Target, a putative KNR4-like cell wall assembly and cell proliferation coordinating protein from Flavobacteriaceae: MNLDEIITHWKKSGIKLNDASSVNEILELEEILKFKFPSSFKYLYSRINGFKDYDSNEHMFTIYPLERIKIEYFDNQNINFIPFCDYLVNSHQIGFSKLDSKIYINYITEKNFNDIVANTFEESLIEIINNSDKIY

Starting design, a 90-residue minibinder: MEFTEEDAEEFKKELEEIKSDFVSELEENPDMDEEEINEEFNKLKAEVREVQKEIMMKYGEDKEDIKKIQKIVKKVMLEVKEEKDRALSQ

Backbone model:
């Protein structure tokens, strides 16, 4: 399942998606976060800007628009974690580690994150769509 | 701190009150458009987020308790989504 198929899957599932982000919005966020997003992330957000109005998939996971990625990043205590997804209205978050660019779970009850979801952004979206044990 | 059955019932009642307020708003204002319904839904989500955060910080040392809290929240959120979807289909 590639990124275009992922977007189609979300649309067919009835999930409301925000319109595309601009290149400048993505680059500005990279500067603010001091982090370079992978090309798959930039591809996705250049076509849709996360889920609209805090919508969620059937398993209660939400993909953040860029604006919320920024807000949630600064709301977290761990400056090395960049969240782009949550479960059950922030029961836990899924995001990048700035240290290795891999995808981890960050539990709100813990100061550090250690539970890997996937090695790449695209793989993590597939795990989320498939409701993998790795996202819990 | 242990998350007892008594704690779980109190938490469920708090979430049911949040849901009930949302449902009442939809019923009292049947002419709300999609944007207005989404605003009420976002208000509900902010309230649930705060209550969930409080309970998790208080009882979240035990992963079994975390799972129990998550089950309670998930049930309420699915019910709210159903009510929202019903309102949008009118």
């Amino acid at each position: 399942m590639n990124l275009d198929e992922i977007i189609t899957h979300w649309k067919k599932s009835g999930i409301k998606l925000n319109d595309a982000s601009s290149v400048n919005e993505i680059l500005e966020l990279e500067e603010i976060l001091k982090f370079k997003f992978p090309s798959s992330f930039k591809y996705l957000y250049s076509r849709i800007n996360g889920f609209k109005d805090y919508d969620s998939n059937e398993h209660m996971f939400t993909i953040y628009p860029l604006e919320r990625i920024k807000i949630e990043y600064f709301d977290n205590q761990n400056i090395n974690f960049i969240p782009f997804c949550d479960y059950l209205v922030n029961s836990h978050q899924i995001g990048f580690s700035k240290l290795d660019s891999k995808i981890y779970i960050n539990y709100i009850t813990e100061k550090n994150f250690n539970d890997i979801v996937a090695n790449t952004f695209e793989e993590s979206l597939i795990e989320i769509i498939n409701n993998s044990d790795k996202i819990y | 701190m242990e998350f007892t059955e008594e704690d779980a019932e109190e938490f469920k009642k708090e979430l049911e009150e949040i849901k009930s307020d949302f449902v009442s708003e939809l019923e009292e204002n049947p002419d709300m458009d999609e944007e207005e319904i989404n605003e009420e839904f976002n208000k509900l989500k902010a309230e649930v987020r705060e209550v969930q955060k409080e309970i998790m910080m208080k009882y979240g040392e035990d992963k079994e308790d975390i799972k129990k809290i998550q089950k309670i929240v998930k049930k309420v959120m699915l019910e709210v989504k159903e009510e929202k979807d019903r309102a949008l289909s009118q």

The site on the target is mostly loops. One stretch runs from D53 to M60 and includes Y54, and another, from Y87 to H92, holds the hydrophobic L88 and V89. Around them lie K16, I108, T109 and a helix bearing R68, E72 and D75. The binder meets this surface with its second and third helices.

All structures and changes in binding described here are predicted, not measured. Each step changes the binder and compares the variant with the parent sequence, the best design up to that point.

## Step 1: positions 53, 73 and 78

Problem: What does K53->N + V73->K + L78->R do to the strength of the complex?

Solution: It is predicted to weaken it greatly, and the variant finds no reliable placement on the target. In the parent sequence, V73 and L78 on helix 3 rest against the target's L88 and M60, while K53 on helix 2 only grazes its I108. Putting charges against hydrophobic partners is a likely cause, though the three changes cannot be separated. None is kept.

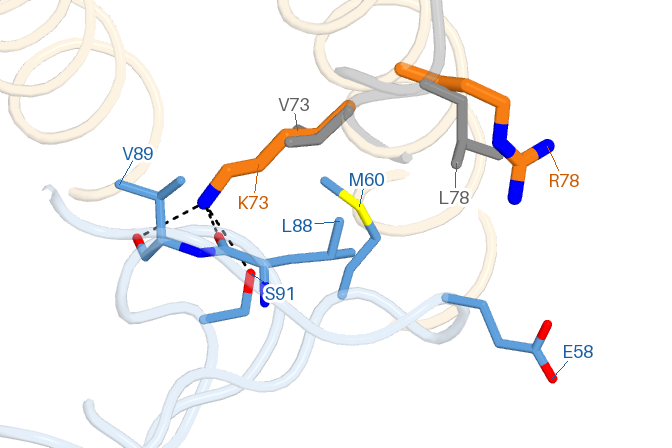
V73->K + L78->R near the target's M60, L88 and V89, with old side chains gray, new ones orange and target residues blue. In every panel, a dashed line is a polar contact in that particular model; the discussion ignores those that don't recur across predictions.

## Step 2: positions 56, 73 and 81

Problem: In short, what is the expected effect of M56->L + V73->R + K81->R on binding?

Solution: It is expected to diminish binding sharply, again leaving the binder's placement uncertain. Originally, M56 lies against the target's I108, V73 against its L88, and K81 just reaches its D55 to N57 loop. Both steps so far replace V73 with a long, charged side chain, which makes that position a suspect without proving it responsible. The parent sequence stays.

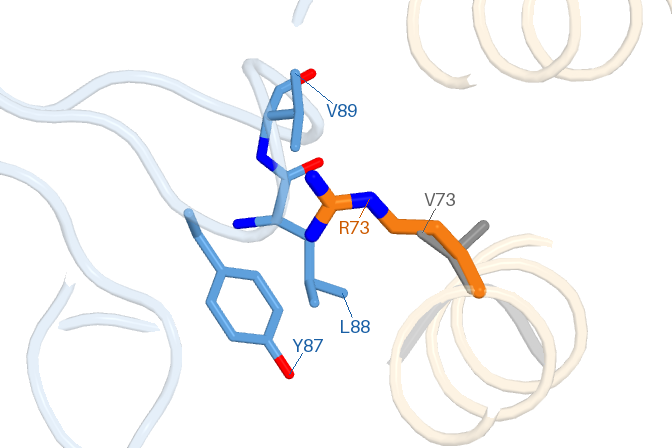
V73->R, with the variant laid onto the parent sequence's pose, beside the target's Y87, L88 and V89.

## Step 3: position 45

Problem: Would the K45->Q variant outcompete the parent sequence for the target?

Solution: Yes, the prediction is that it would. On helix 2, K45 lies against the target's Y54 and V89 and hydrogen bonds to the Y54 backbone. Glutamine retains only the packing on Y54 in this model, but the binder's Q52 gains a hydrogen bond to target S91, and its K81 a salt bridge with target D55. A neutral, polar side chain may let the neighbors settle better. The change is carried forward.

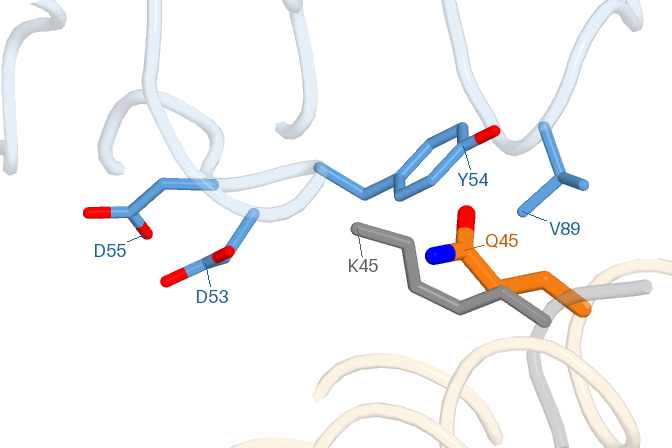
K45->Q beside the target's D53, Y54, D55 and V89.

## Step 4: position 70

Problem: Would the Q70->D variant be a stronger or a weaker candidate for binding the target?

Solution: Weaker, by prediction, so Q70 stays. On helix 3, aspartate repeats glutamine's contacts, touching the target's Y87 and L88 and hydrogen bonding to S91. However, the binder's Q52 loses its hydrogen bonds to target V89 and S91, even as its G60 gains one to T109. A shorter, charged side chain may unsettle the network around S91.

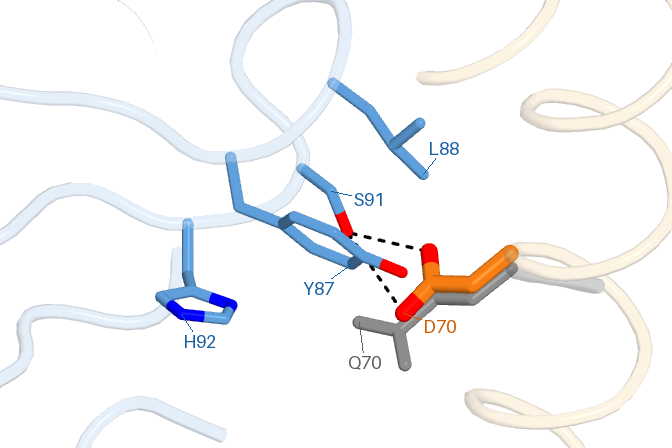
Q70->D among the target's Y87, L88, S91 and H92.

## Step 5: position 49

Problem: What does R49->S do to the strength of the complex?

Solution: Nothing notable is predicted, and the change is not kept. R49, on helix 2, touches the target's N90 and forms a salt bridge with E72, but also sits near the positive R68. Serine gives these up and only brushes V89 and N90. Attraction and repulsion may roughly cancel for arginine, leaving little to lose.

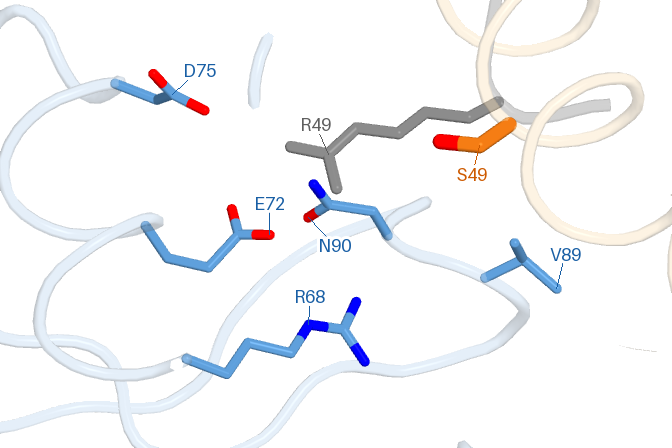
R49->S facing the target's R68, E72, D75, V89 and N90.

## Step 6: position 81

Problem: Briefly, how is K81->A expected to affect binding?

Solution: It is expected to diminish binding. From helix 3, K81 forms a salt bridge with the target's D55 and hydrogen bonds to the side chain and backbone of S56. Alanine makes no lasting contact. New contacts appear with target H92, Y107 and T109, but apparently do not make up for releasing this loop. K81 remains.

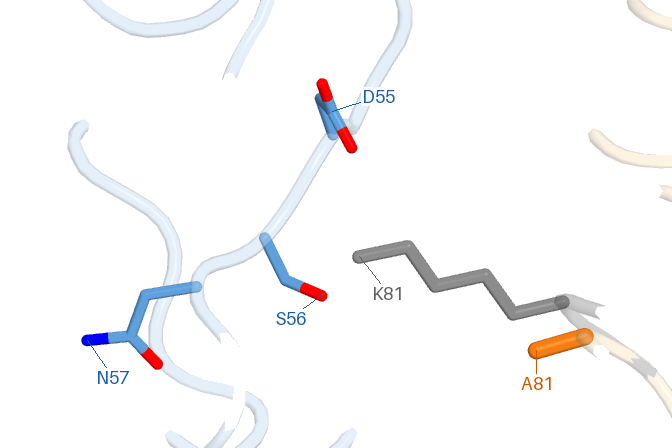
K81->A opposite the target's D55, S56 and N57.

## Step 7: positions 38, 56 and 84

Problem: Would the N38->I + M56->L + K84->R variant outcompete the parent sequence?

Solution: Yes, it is predicted to. On helix 2, I38 gives up asparagine's hydrogen bond to the target's D53 but still lies against it, and L56 adds target S91 to methionine's contact with I108. On helix 3, K84 hardly reaches target D53, whereas R84 forms a salt bridge with D55. Closer packing and the new charge pair could both help, but no single change can take the credit. All three enter the parent sequence.

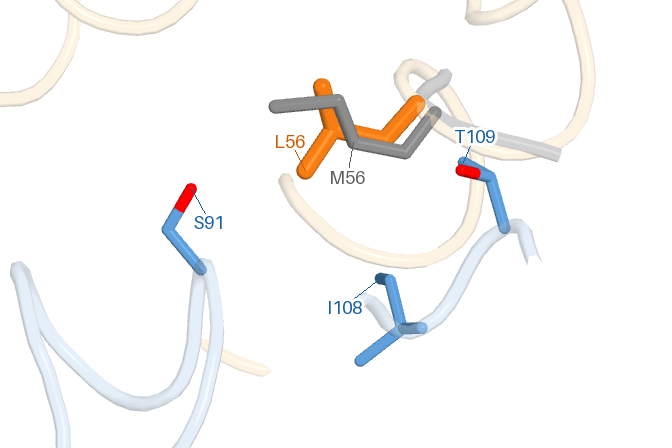
M56->L beside the target's S91, I108 and T109.

## Step 8: position 56

Problem: Would the L56->R variant be a stronger or a weaker candidate for binding?

Solution: Much weaker, the prediction suggests. Leucine nestles against the target's S91 and I108, and arginine trades that packing for a hydrogen bond to the S91 backbone. This seems a poor exchange, since the hydrophobic I108 offers a charged group nothing to pair with. L56 is retained.

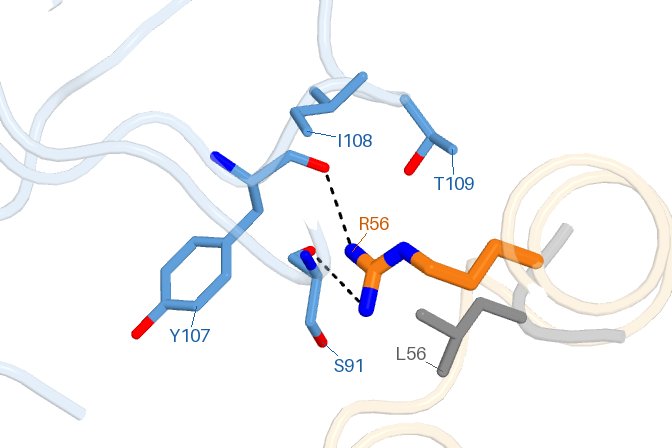
L56->R near the target's S91, Y107, I108 and T109.

## Step 9: position 49

Problem: What does R49->E do to the strength of the complex?

Solution: Nothing notable in the prediction, despite the reversed charge. Glutamate escapes the repulsion from the target's R68, but faces a like charge at E72, where arginine has a salt bridge. It still touches V89 and N90 and adds a hydrogen bond to N90. This patch of mixed charges appears to have little preference for either sign. R49 stays.

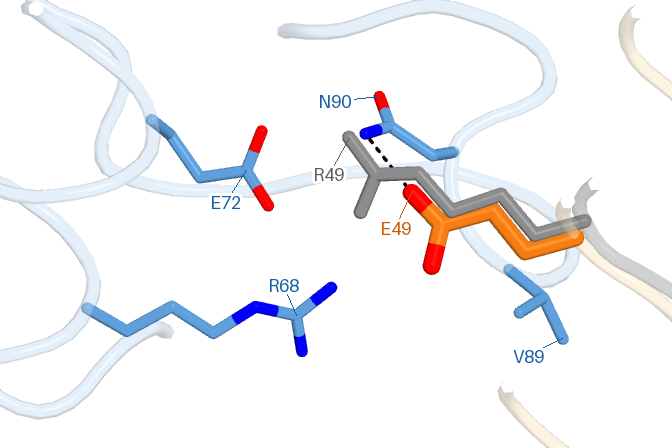
R49->E facing the target's R68, E72, V89 and N90.

## Step 10: position 70

Problem: What effect on binding should be expected from Q70->H?

Solution: It is expected to diminish binding, and is set aside. Histidine keeps the packing on the target's Y87 and L88 and the hydrogen bond to S91. The only loss is a distant hydrogen bond from the binder's K81 to the target's N57 backbone, so the contacts do not explain the result well. With aspartate also faring worse, glutamine's particular reach and flexibility may matter.

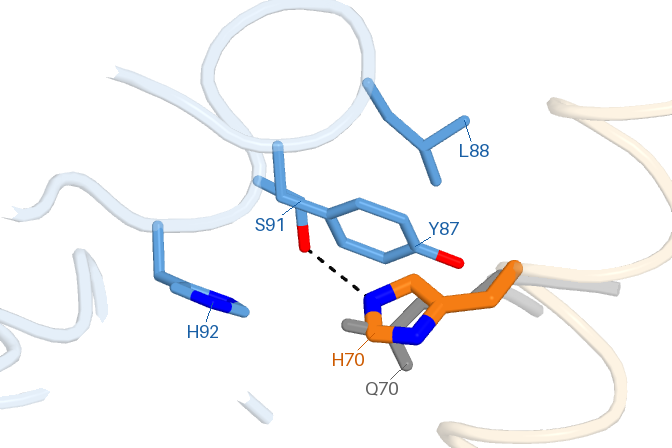
Q70->H among the target's Y87, L88, S91 and H92.

## Step 11: positions 38, 42 and 56

Problem: Would the I38->R + N42->F + L56->N variant outcompete the parent sequence?

Solution: No, it is predicted to lose. R38 leaves the target's D53 and lies against K16, bringing like charges together. F42, on helix 2, touches target Y54 just as asparagine does. N56 loses leucine's packing on target I108 and only skims S91 and T109. The repulsion and the lost packing are both plausible costs, but their shares are unknown. All three changes are dropped.

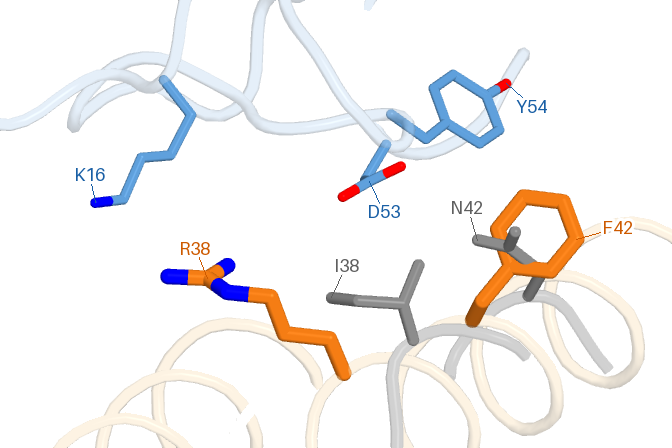
I38->R + N42->F beside the target's K16, D53 and Y54.

## Step 12: position 45

Problem: Would the Q45->M variant bind as a stronger or a weaker candidate?

Solution: Weaker, as modelled. Methionine adds the target's V89 to glutamine's contact with Y54, and new polar contacts form elsewhere with target D53 and D75. Meanwhile, the binder's R49 parts from target N90, and its K74 from H59. The contacts give no clear explanation, but with glutamine ahead of both lysine and methionine, the position seems to suit an uncharged, polar group. Q45 remains.

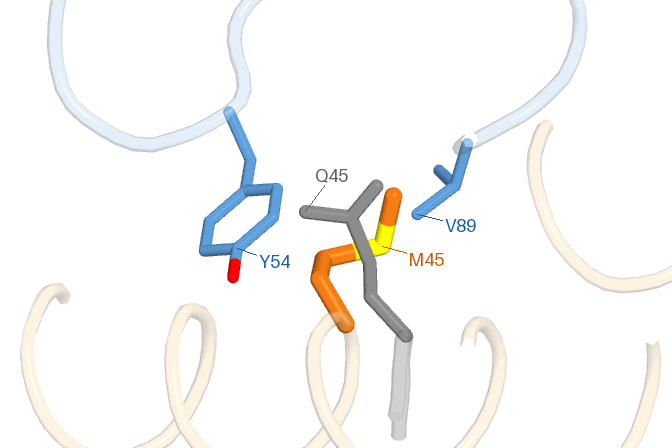
Q45->M against the target's Y54 and V89.

## Step 13: position 56

Problem: What does L56->I do to the strength of the complex?

Solution: No notable difference is predicted. Isoleucine sits against the target's S91 and I108 as leucine does, and the binder's neighboring M57 also comes to touch I108. Hydrophobic character and size seem to count for more here than where the side chain branches. The parent sequence keeps leucine.

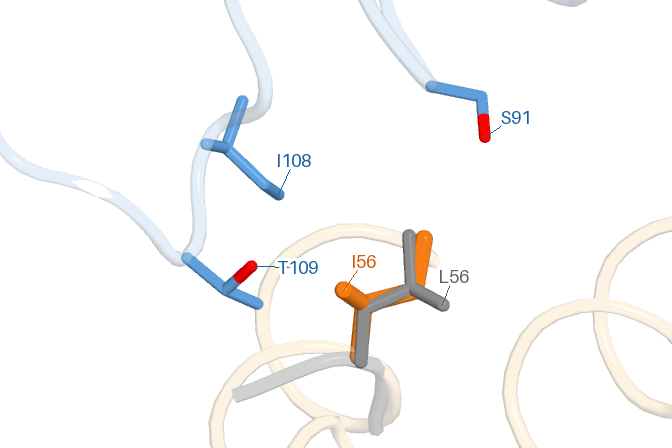
L56->I beside the target's S91, I108 and T109.

## Step 14: position 73

Problem: What is V73->W expected to do to binding?

Solution: It is expected to diminish binding severely. Tryptophan still touches the target's L88, as valine does, but the binder's M77 loses contact with target V89. A new salt bridge between binder K63 and target E110 does not rescue the variant. The large ring probably crowds the L88 loop, and limited room would also fit the earlier variants carrying lysine or arginine here. V73 stays.

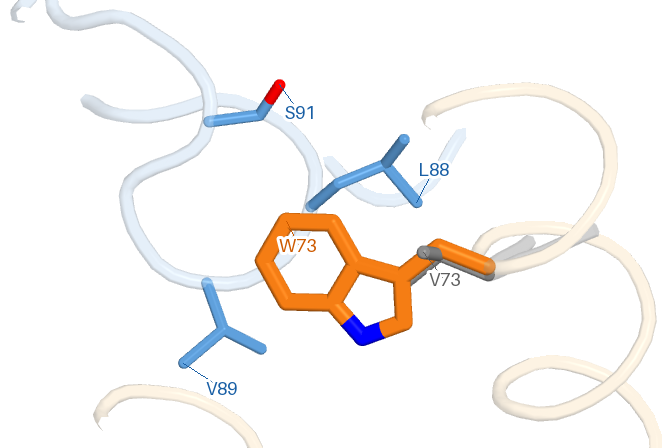
V73->W next to the target's L88, V89 and S91.

## Step 15: position 42

Problem: Would the N42->R variant outcompete the parent sequence for the target?

Solution: Yes, according to the prediction. Like asparagine, arginine lies against the target's Y54. Further along, the binder's E34 gains a salt bridge with target K16, though it also approaches the like-charged D53. Arginine may cover the tyrosine ring well while its charge suits the acidic loop, but it makes no salt bridge of its own, so this explanation is tentative. The change is carried forward.

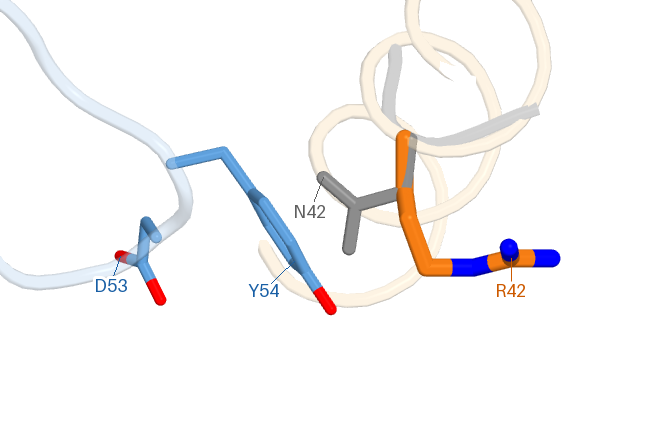
N42->R beside the target's D53 and Y54.

## Step 16: position 49

Problem: Would the R49->L variant be a stronger or a weaker candidate for binding?

Solution: Weaker, it is predicted, so R49 stays. Leucine touches the target's V89 but gives up arginine's contact with N90 and its salt bridges with E72 and D75. The binder's Q52 also loses hydrogen bonds to target L88 and S91, and its K81 loses one to S56. Since serine and glutamate are tolerated, the missing salt bridges are unlikely to be the whole cause. A hydrophobic group may simply fit badly in this polar patch.

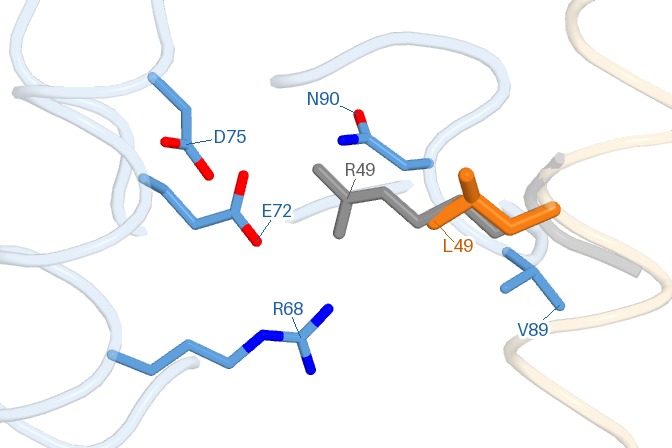
R49->L facing the target's R68, E72, D75, V89 and N90.

## What the target wants from a binder

The best design is the step 15 variant, which carries N38->I + N42->R + K45->Q + M56->L + K84->R. It has a confidently modelled interface and is predicted to bind far better than the starting design.

Final sequence: MEFTEEDAEEFKKELEEIKSDFVSELEENPDMDEEEIIEEFRKLQAEVREVQKEILMKYGEDKEDIKKIQKIVKKVMLEVKEERDRALSQ

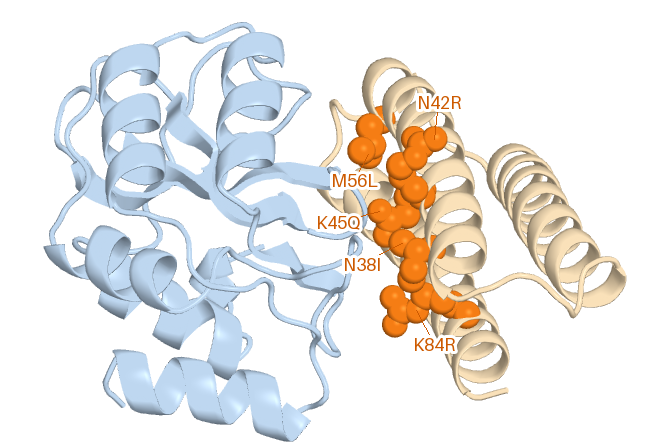
The whole final complex, with the target pale blue, the binder pale orange and side chains that differ from the start as orange spheres.

The predictions favor compact hydrophobic side chains against the target's hydrophobic residues: valine at binder position 73 against L88, and leucine or isoleucine at 56 against I108. The binder's K74, M77 and L78 extend this packing over target M60, although none is tested alone.

Polar contacts surround that packing. The binder's Q52 and Q70 hydrogen bond to the target's L88 to S91 stretch, and glutamine is the preferred residue tried at 70. Beside target Y54, the predictions favor glutamine at binder position 45 and arginine at 42. The target's acidic D55 loop suits positive partners: binder K81 matters on its own, while R84, like I38, is supported only as part of a combined change. Binder position 49 accepts polar side chains of either charge or none.

The predictions argue against bulk at binder position 73, arginine at 56, a stub at 81, and hydrophobic replacements at 45 or 49. Variants with a charge at 73 or 78, or with arginine at 38 beside the target's K16, also fare worse, though each carries other changes too.